The target was a dATP/dGTP diphosphohydrolase MazZ domain-containing protein from Spirochaetota.

Target sequence: MSSTDWREKKREEVFESTLRGLQNRRRIDPSFTLEDLQSALNHLYILDGNDWLGRGELGDIVSAATIAAYEHFQNEWEKSLADFEDEAPKTCSKGEA

Starting nanobody (VHH), numbered sequentially rather than by an antibody scheme: ELQLVESGGGLVQAGGSLTVSCAASGSSLSSYVVGWSRQAPGKERELVAEINLLGPTFYADTVKGRFTISRDNAKNTLYLQMNSLKPEDTAMYYCAAQMFDSDTGWAIDYWGQGTQVTVSG

Predicted structure:
Amino acid sequence: MSSTDWREKKREEVFESTLRGLQNRRRIDPSFTLEDLQSALNHLYILDGNDWLGRGELGDIVSAATIAAYEHFQNEWEKSLADFEDEAPKTCSKGEA
Amino acid sequence: ELQLVESGGGLVQAGGSLTVSCAASGSSLSSYVVGWSRQAPGKERELVAEINLLGPTFYADTVKGRFTISRDNAKNTLYLQMNSLKPEDTAMYYCAAQMFDSDTGWAIDYWGQGTQVTVSG
Repeated sequence: MSSTDWREKKREEVFESTLRGLQNRRRIDPSFTLEDLQSALNHLYILDGNDWLGRGELGDIVSAATIAAYEHFQNEWEKSLADFEDEAPKTCSKGEA
Repeated sequence: ELQLVESGGGLVQAGGSLTVSCAASGSSLSSYVVGWSRQAPGKERELVAEINLLGPTFYADTVKGRFTISRDNAKNTLYLQMNSLKPEDTAMYYCAAQMFDSDTGWAIDYWGQGTQVTVSG
């Protein structure tokens, strides 16, 4: 029995719910930093592929979708910081361009 | 060293509700990927629910909408609220935690002893 369609739907579900959770955490927790996110992502890379909780075939799907959501969230956060810095004057405090 | 002790299991009728708890000591659960797995007789252990680093949650399809995982950091306790229980939910429920150990470069898994949930009817 092919499970390709339900696997893709599960991947999308995990990605979206994970991303929503991270977005909510950033909105409500002012102490949450990019360094915290990077540390968590590094842990997830190490944990990737481990079936410690009995995920079975779903383990790879859940792990990959989770990591993708954290990476997407990190990229969006980093882009928002870069966009802010690009709009600031480059040399407003000293006379070199 | 992290220690995990489950409690709250028991016999419940189909359609009923039950909360199982996991008391942690020796370290704060907030630093771990934490979750609940279950094992029925003759079956492999399966993930039921987890709270990932920084808060995102995951549920197995078989329990989604019926079970809720939560963590009380002040009590260092992980919970699983189980509603609309079915006979197929009958299993030993294990609390688990996993972290990356930077000293060894490997993941470390911690498991409790389990608490039995039996759903009749």

All structures and binding effects described here were computed, not measured, and however plausible, they remain predictions.

Round 1 tried N52S/M99G, which, per the model, probably enhanced recognition of the target. In CDR2, N52 had only grazed the target's L44, T66 and Y70, whereas the shorter serine lay against Y70 and hydrogen-bonded to it. In CDR3, M99 had made no lasting contact, and glycine only brushed target H43 and L47. The binder's L54 also gained a backbone hydrogen bond to target Y70, and its P56 reached target G21, although some contacts with target W52 and L53 were lost. The serine may have let CDR2 settle more closely, but this round did not separate the swaps. Both were carried forward as the current lead.

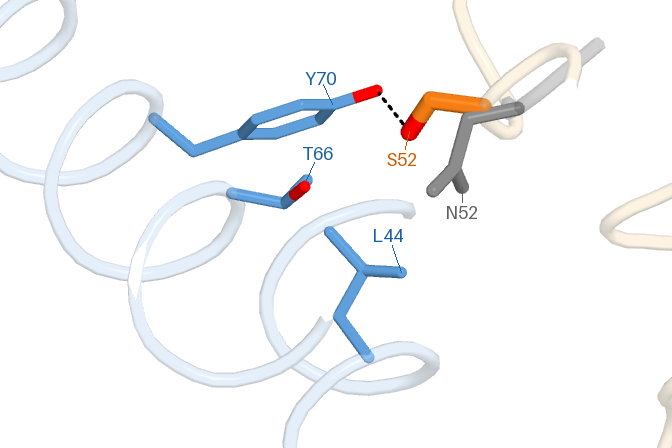
N52S beside target L44, T66 and Y70, with the old side chain in gray, the new one in orange and target residues in blue. The close-ups each come from a single predicted structure, whose polar contacts are dashed; the discussion ignores those that don't recur across predictions.

With S52N/L54K in round 2, the binder's predicted affinity fell sharply. Binder L54 had nestled among the target's L22, F32, L37, A40 and Y70, with its backbone hydrogen-bonded to R25 and Y70. The variant could not be placed reliably, so its contacts were unknown. Burying a charged lysine in that largely hydrophobic pocket was probably costly, and the other swap removed the serine that had bonded to Y70.

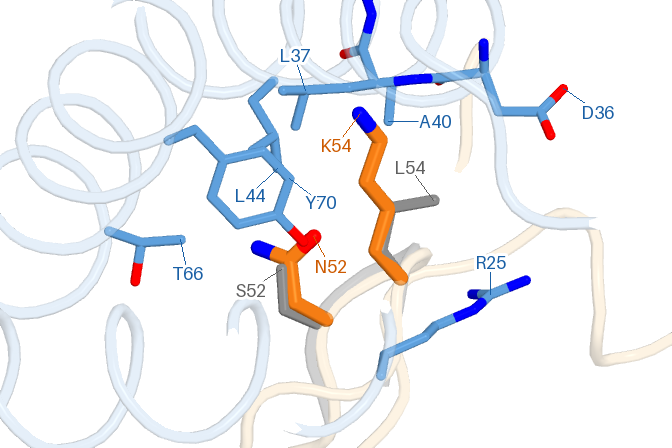
S52N/L54K laid onto the earlier design's pose, with target R25, D36, L37, Q38, A40, L44, T66 and Y70.

In round 3, the binder carrying Q98M was predicted to underperform the current lead by a wide margin. Q98, in CDR3, had rested against target L47 and W52, and no dependable binding mode emerged with methionine. The two side chains are similar in size, which suggested that glutamine's polar amide mattered, perhaps for the shape of the loop.

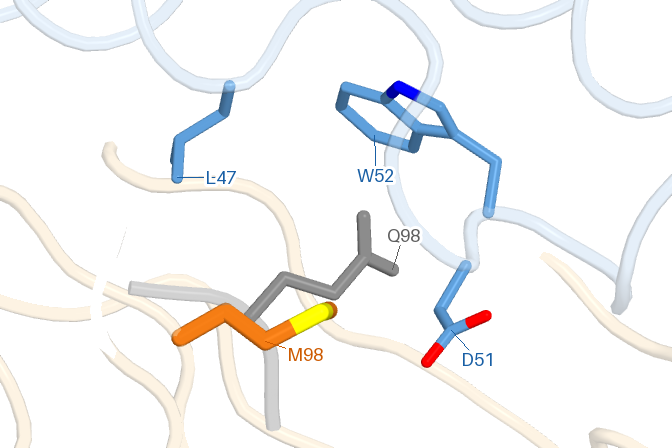
Q98M near target L47, D51 and W52.

Introduced into the current lead in round 4, W106K produced a gain in predicted binding. The CDR3 tryptophan had no stable partner on the target, the lysine only skimmed target I46, and binder D109 lost its packing against target W52. These contacts did not explain the gain, though lysine may have suited a position near solvent better than a large aromatic ring. The swap was kept.

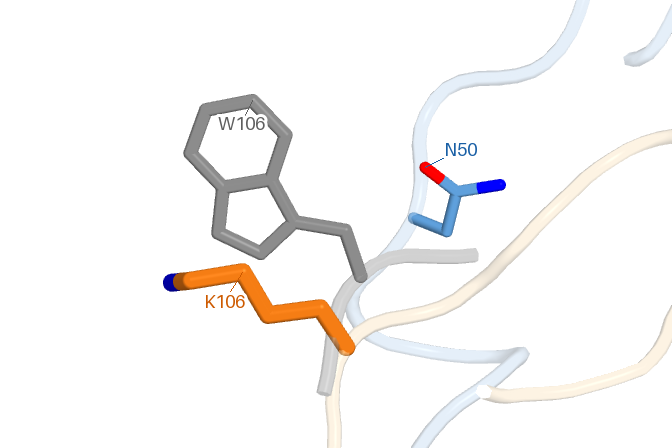
W106K with target N50.

Per the model, E50R/D109Y in round 5 probably impaired recognition severely. Binder E50, in CDR2, had lightly touched target V62, and D109, in CDR3, had hydrogen-bonded to target N50. The variant's position on the target was uncertain. Both swaps replaced an acidic residue with a larger one, so charge or crowding at either site could have been responsible.

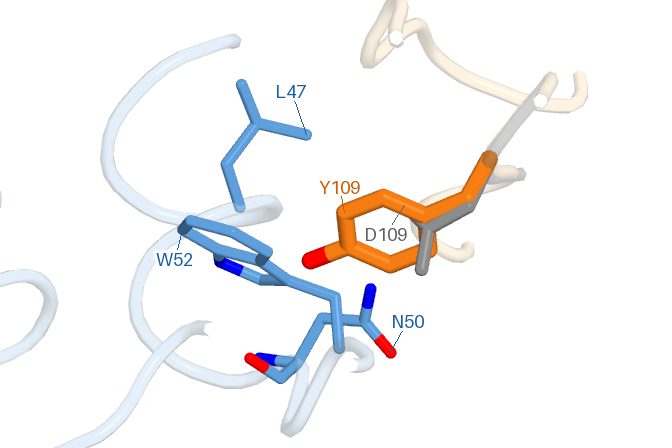
D109Y superimposed on the earlier design's pose, with target L47, N50 and W52.

With S52K/F100H in round 6, computed affinity dropped steeply. The binder's S52 had supplied a hydrogen bond to target Y70, and its F100, in CDR3, had leaned on target H43 and I46. No trustworthy complex was obtained. Lysine was probably too long for the serine's space, and histidine made position 100 more polar, but their effects could not be told apart.

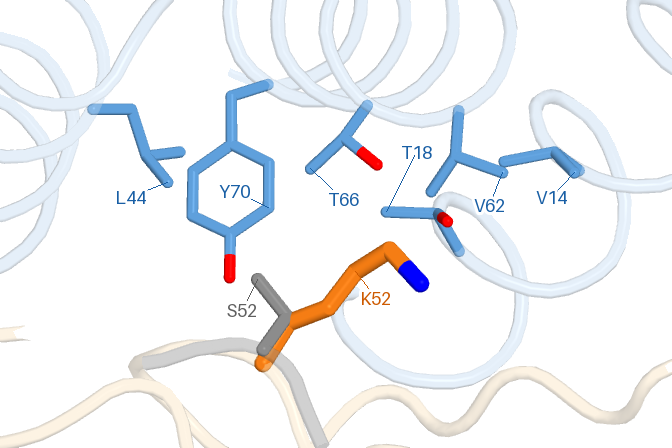
S52K among target V14, T18, L44, V62, T66 and Y70.

The round 7 binder, carrying L53I in CDR2, fell far short of the current lead in predicted binding. Leucine and isoleucine both sat against target A40, H43 and L44, so the contacts left the loss unexplained. Isoleucine branches closer to the backbone and may have fitted the loop or this helical surface less comfortably.

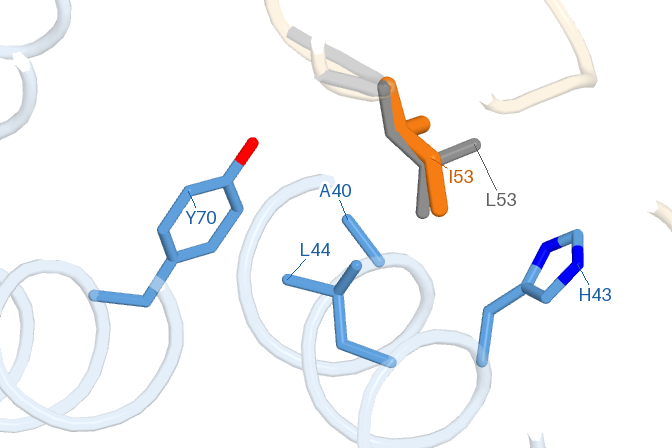
Binder swap L53I with target A40, H43, L44 and Y70.

Placed in the current lead in round 8, G99S produced a large loss in modelled binding. The glycine had made only glancing contact with target H43 and L47, and the serine variant found no convincing placement. There may have been little room for a side chain, or CDR3 may have relied on a backbone shape that glycine adopts most easily.

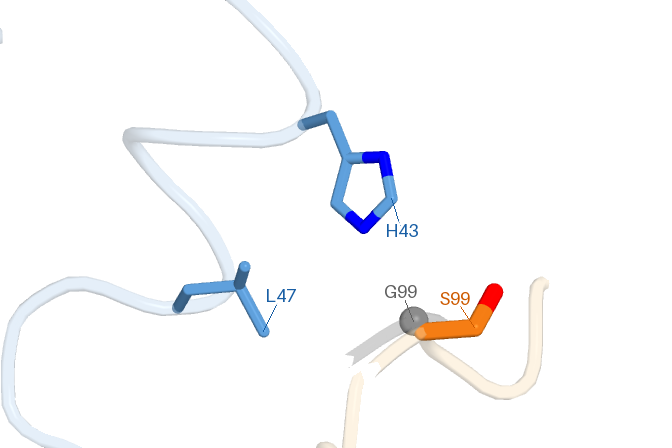
G99S next to target H43 and L47.

According to the model, F58I/D109T in round 9 probably weakened recognition greatly. The ring of F58, in CDR2, had covered a hydrophobic patch formed by target V14, L58 and V62, and isoleucine kept V14 and V62 but missed L58. Threonine at binder position 109 lost the hydrogen bond to target N50 and found no lasting replacement, while framework R45 came away from target L53. Either swap could have contributed.

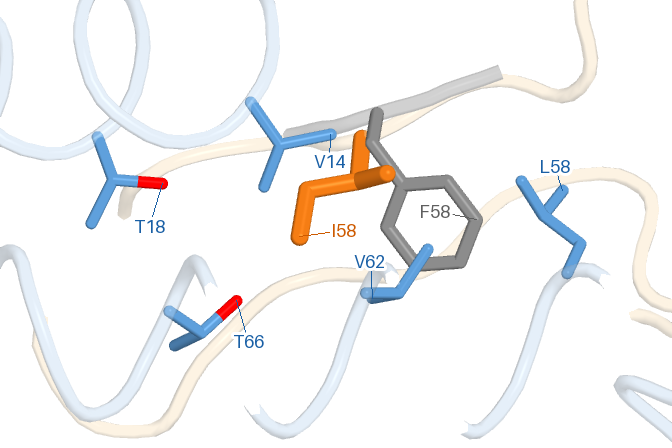
F58I facing target V14, T18, L58, V62 and T66.

With L53Y/F58M in round 10, expected affinity fell a long way. Tyrosine retained the leucine's contacts with target A40, H43 and L44 and added L47, but methionine held only V62 of the target patch beneath the old ring. Binder D109 regained target W52, while binder R45 lost target L53 and the backbone bond from binder L54 to target Y70 disappeared. The added contacts apparently did not compensate for those given up.

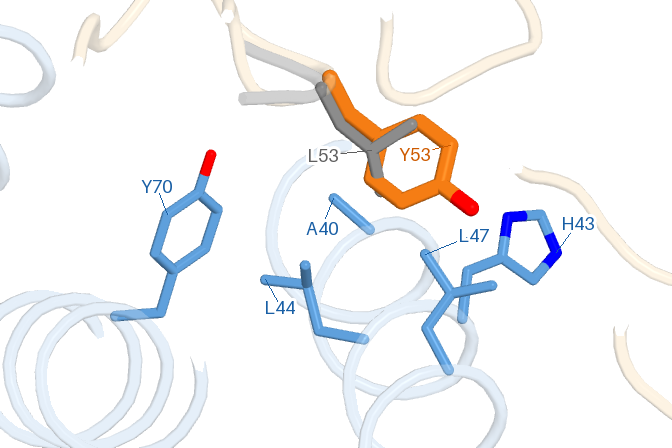
Binder swap L53Y alongside target A40, H43, L44, L47 and Y70.

Carrying F58S, the round 11 binder was predicted to bind much less well than the current lead. Its pose could not be established. A small polar serine would offer little to target V14, L58 and V62, the nonpolar side chains that phenylalanine had spanned.

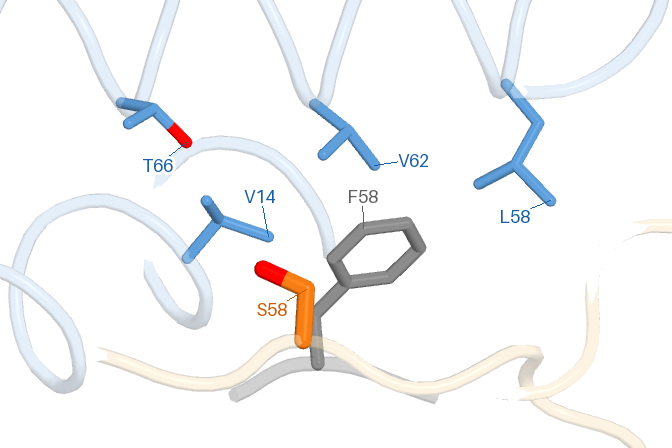
F58S with target V14, L58, V62 and T66.

Introduced into the current lead in round 12, F58L brought a large loss in predicted binding. Leucine reached target V62 but neither V14 nor L58. Elsewhere, binder V33 met target W52, and framework S37 packed against target L53 and bonded to its backbone as binder R45 let go. Hydrophobicity alone seemed insufficient at position 58 without the reach and flat face of the ring.

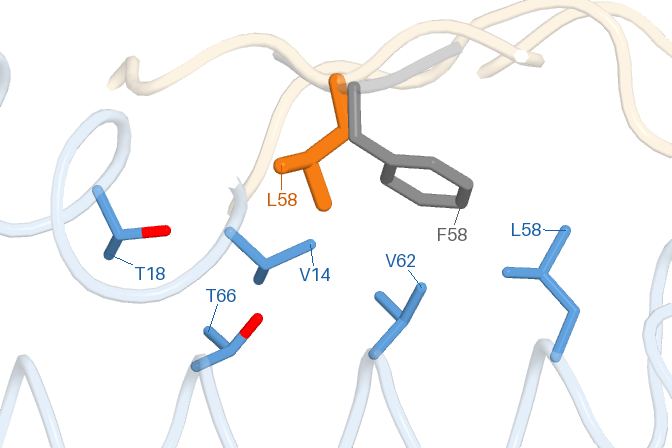
F58L opposite target V14, T18, L58, V62 and T66.

Per the model, F58Y in round 13 probably impaired recognition heavily. Tyrosine added only a hydroxyl to the ring that had lain on target V14, L58 and V62, yet no reliable pose resulted. The patch may have had neither room nor a hydrogen-bonding partner for that group. None of the swaps from rounds 5 to 13 was retained.

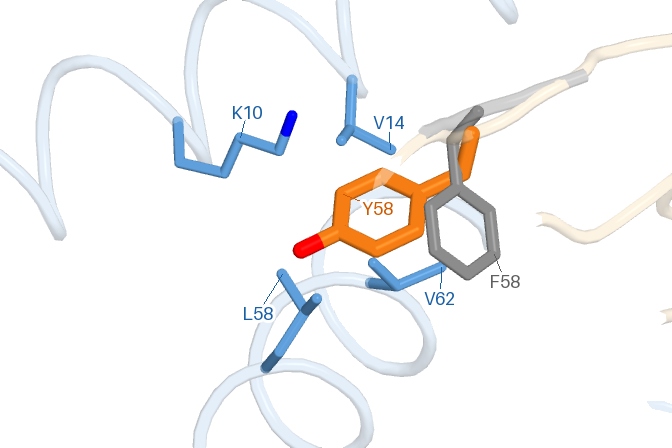
F58Y overlaid on the earlier design's pose, with target K10, V14, L58 and V62.

With G105V/D109H in round 14, the binder's predicted affinity rose. Binder G105 had scarcely reached target I46, whereas valine gave it a nonpolar side chain to pack against. Histidine preserved the aspartate's hydrogen bond to target N50 and also lay against target W52, as suits a ring that can both bond and pack. Both CDR3 swaps entered the current lead.

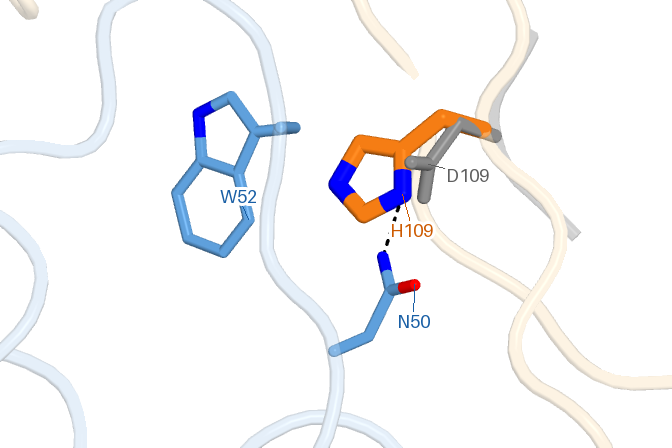
D109H beside target N50 and W52.

In round 15, the binder carrying the reversion H109D underperformed the current lead in computed binding. Aspartate still contacted target W52 but, in this setting, made no hydrogen bond to target N50. Because binder V105 was unchanged, the comparison suggested that histidine helped in its own right, perhaps by reaching both residues more easily. H109 stayed.

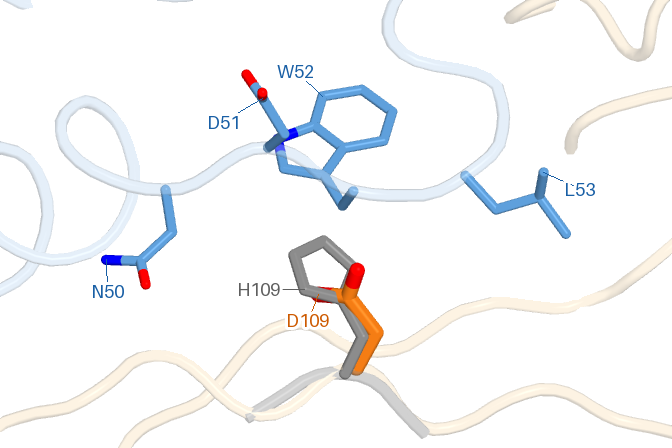
H109D with target N50, D51, W52 and L53.

Added to the current lead in round 16, F100V yielded a gain in modelled binding. Valine kept the phenylalanine's contacts with target H43 and I46 and also reached target L47. Meanwhile, binder L53 lost its packing against target H43, as did binder V105 against target I46. The compact side chain may have seated CDR3 better on this helix, and it was carried forward.

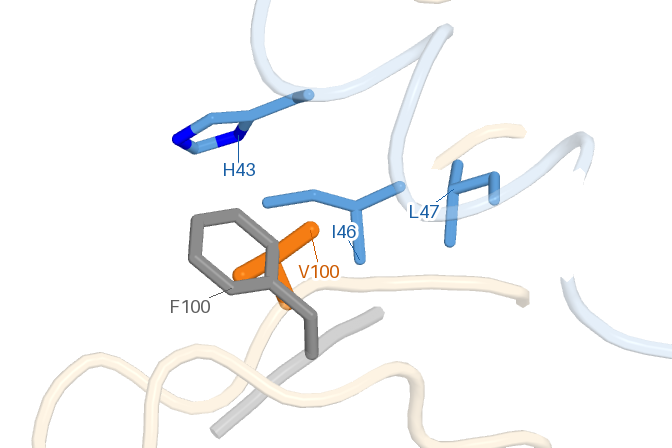
F100V near target H43, I46 and L47.

By the model's account, S52M/G99A in round 17 probably did great harm to recognition. Methionine traded the serine's hydrogen bond with target Y70 for packing against target T66, while alanine, like glycine, only brushed target L47. The backbone bond to Y70 shifted from binder L54 to binder L53, and framework L47 gained a backbone bond to target G54. This suggested that the longer side chain had displaced CDR2, though the loss of glycine could also have hurt, as in round 8. Neither swap was kept.

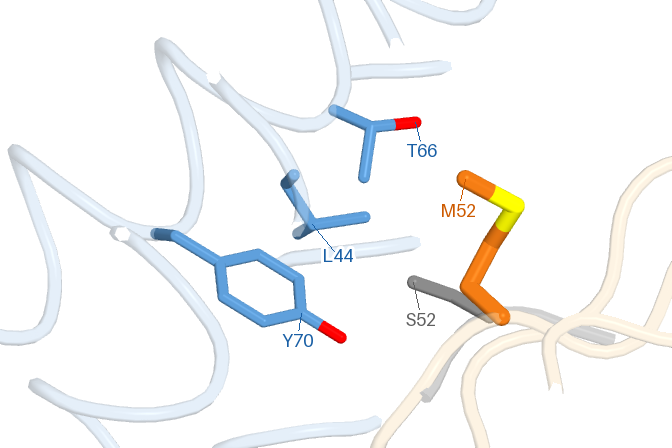
S52M with target L44, T66 and Y70.

With S52N alone in round 18, predicted affinity fell. Asparagine again only grazed target L44, T66 and Y70, and the hydrogen bonds to Y70 from binder positions 52 and 54 both vanished. Binder V33 and R45 lost target L47 and L53, respectively, although framework S37 and L47 gained contacts around target L53 and G54. This isolated a benefit of serine, probably in holding CDR2 against Y70, and the current lead stood.

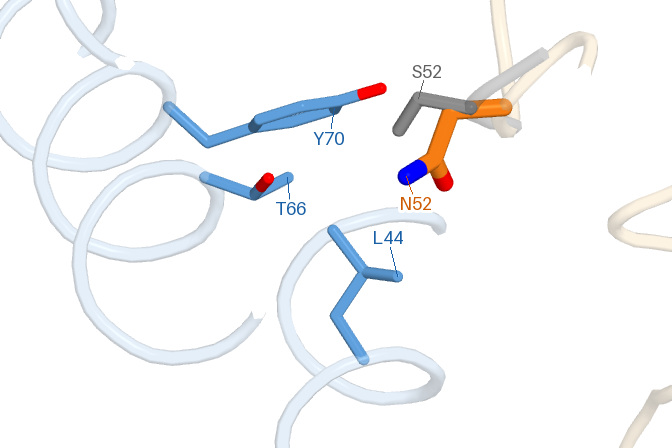
S52N beside target L44, T66 and Y70.

The best design overall came from round 16 and carried N52S/M99G/F100V/G105V/W106K/D109H. It was predicted to bind far better than the start, and its interface was modelled with confidence.

Final sequence: ELQLVESGGGLVQAGGSLTVSCAASGSSLSSYVVGWSRQAPGKERELVAEISLLGPTFYADTVKGRFTISRDNAKNTLYLQMNSLKPEDTAMYYCAAQGVDSDTVKAIHYWGQGTQVTVSG

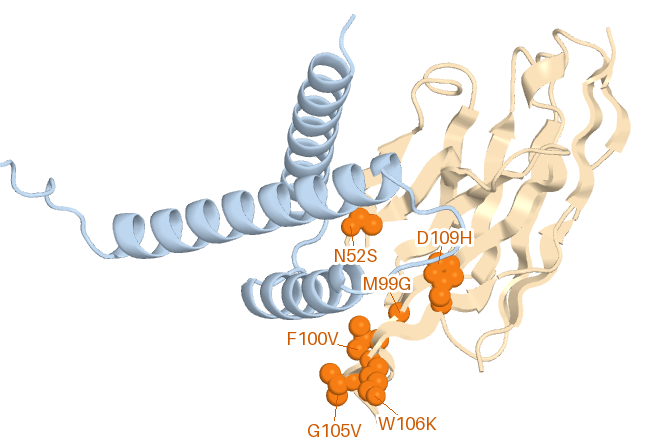
The whole final complex, with the target in pale blue, the binder in pale orange and the side chains that differ from the start as orange spheres.

The predictions favored a closely fitted, mostly hydrophobic CDR2. Binder L54 filled the pocket of target L22, F32, L37, A40 and Y70, binder L53 lay on target A40 and L44, and binder F58 spanned target V14, L58 and V62. Position 52 did best as a small serine bonded to target Y70. In CDR3, the favored residues were glutamine at 98 against target L47 and W52, glycine at 99, compact valine at 100 and lysine over tryptophan at 106. Histidine was preferred at 109, where its final contact was packing on target W52, while V105 was never tested alone.

Other contacts in the final model went untested. The binder's P56 lay on target T18, G21 and L22, and its D61 and K64 formed salt bridges with target K10 and E13, respectively. Its V33, R45, A107 and W111 lined the target stretch from L47 to L53.

On the binder, the predictions argued against any of the replacements tried for F58, even leucine or tyrosine, and against isoleucine at 53, methionine at 98, larger residues at 52 and a side chain at 99. Lysine at 54, tyrosine at 53, arginine at 50 and tyrosine or threonine at 109 also looked best avoided, though each was seen only alongside another swap.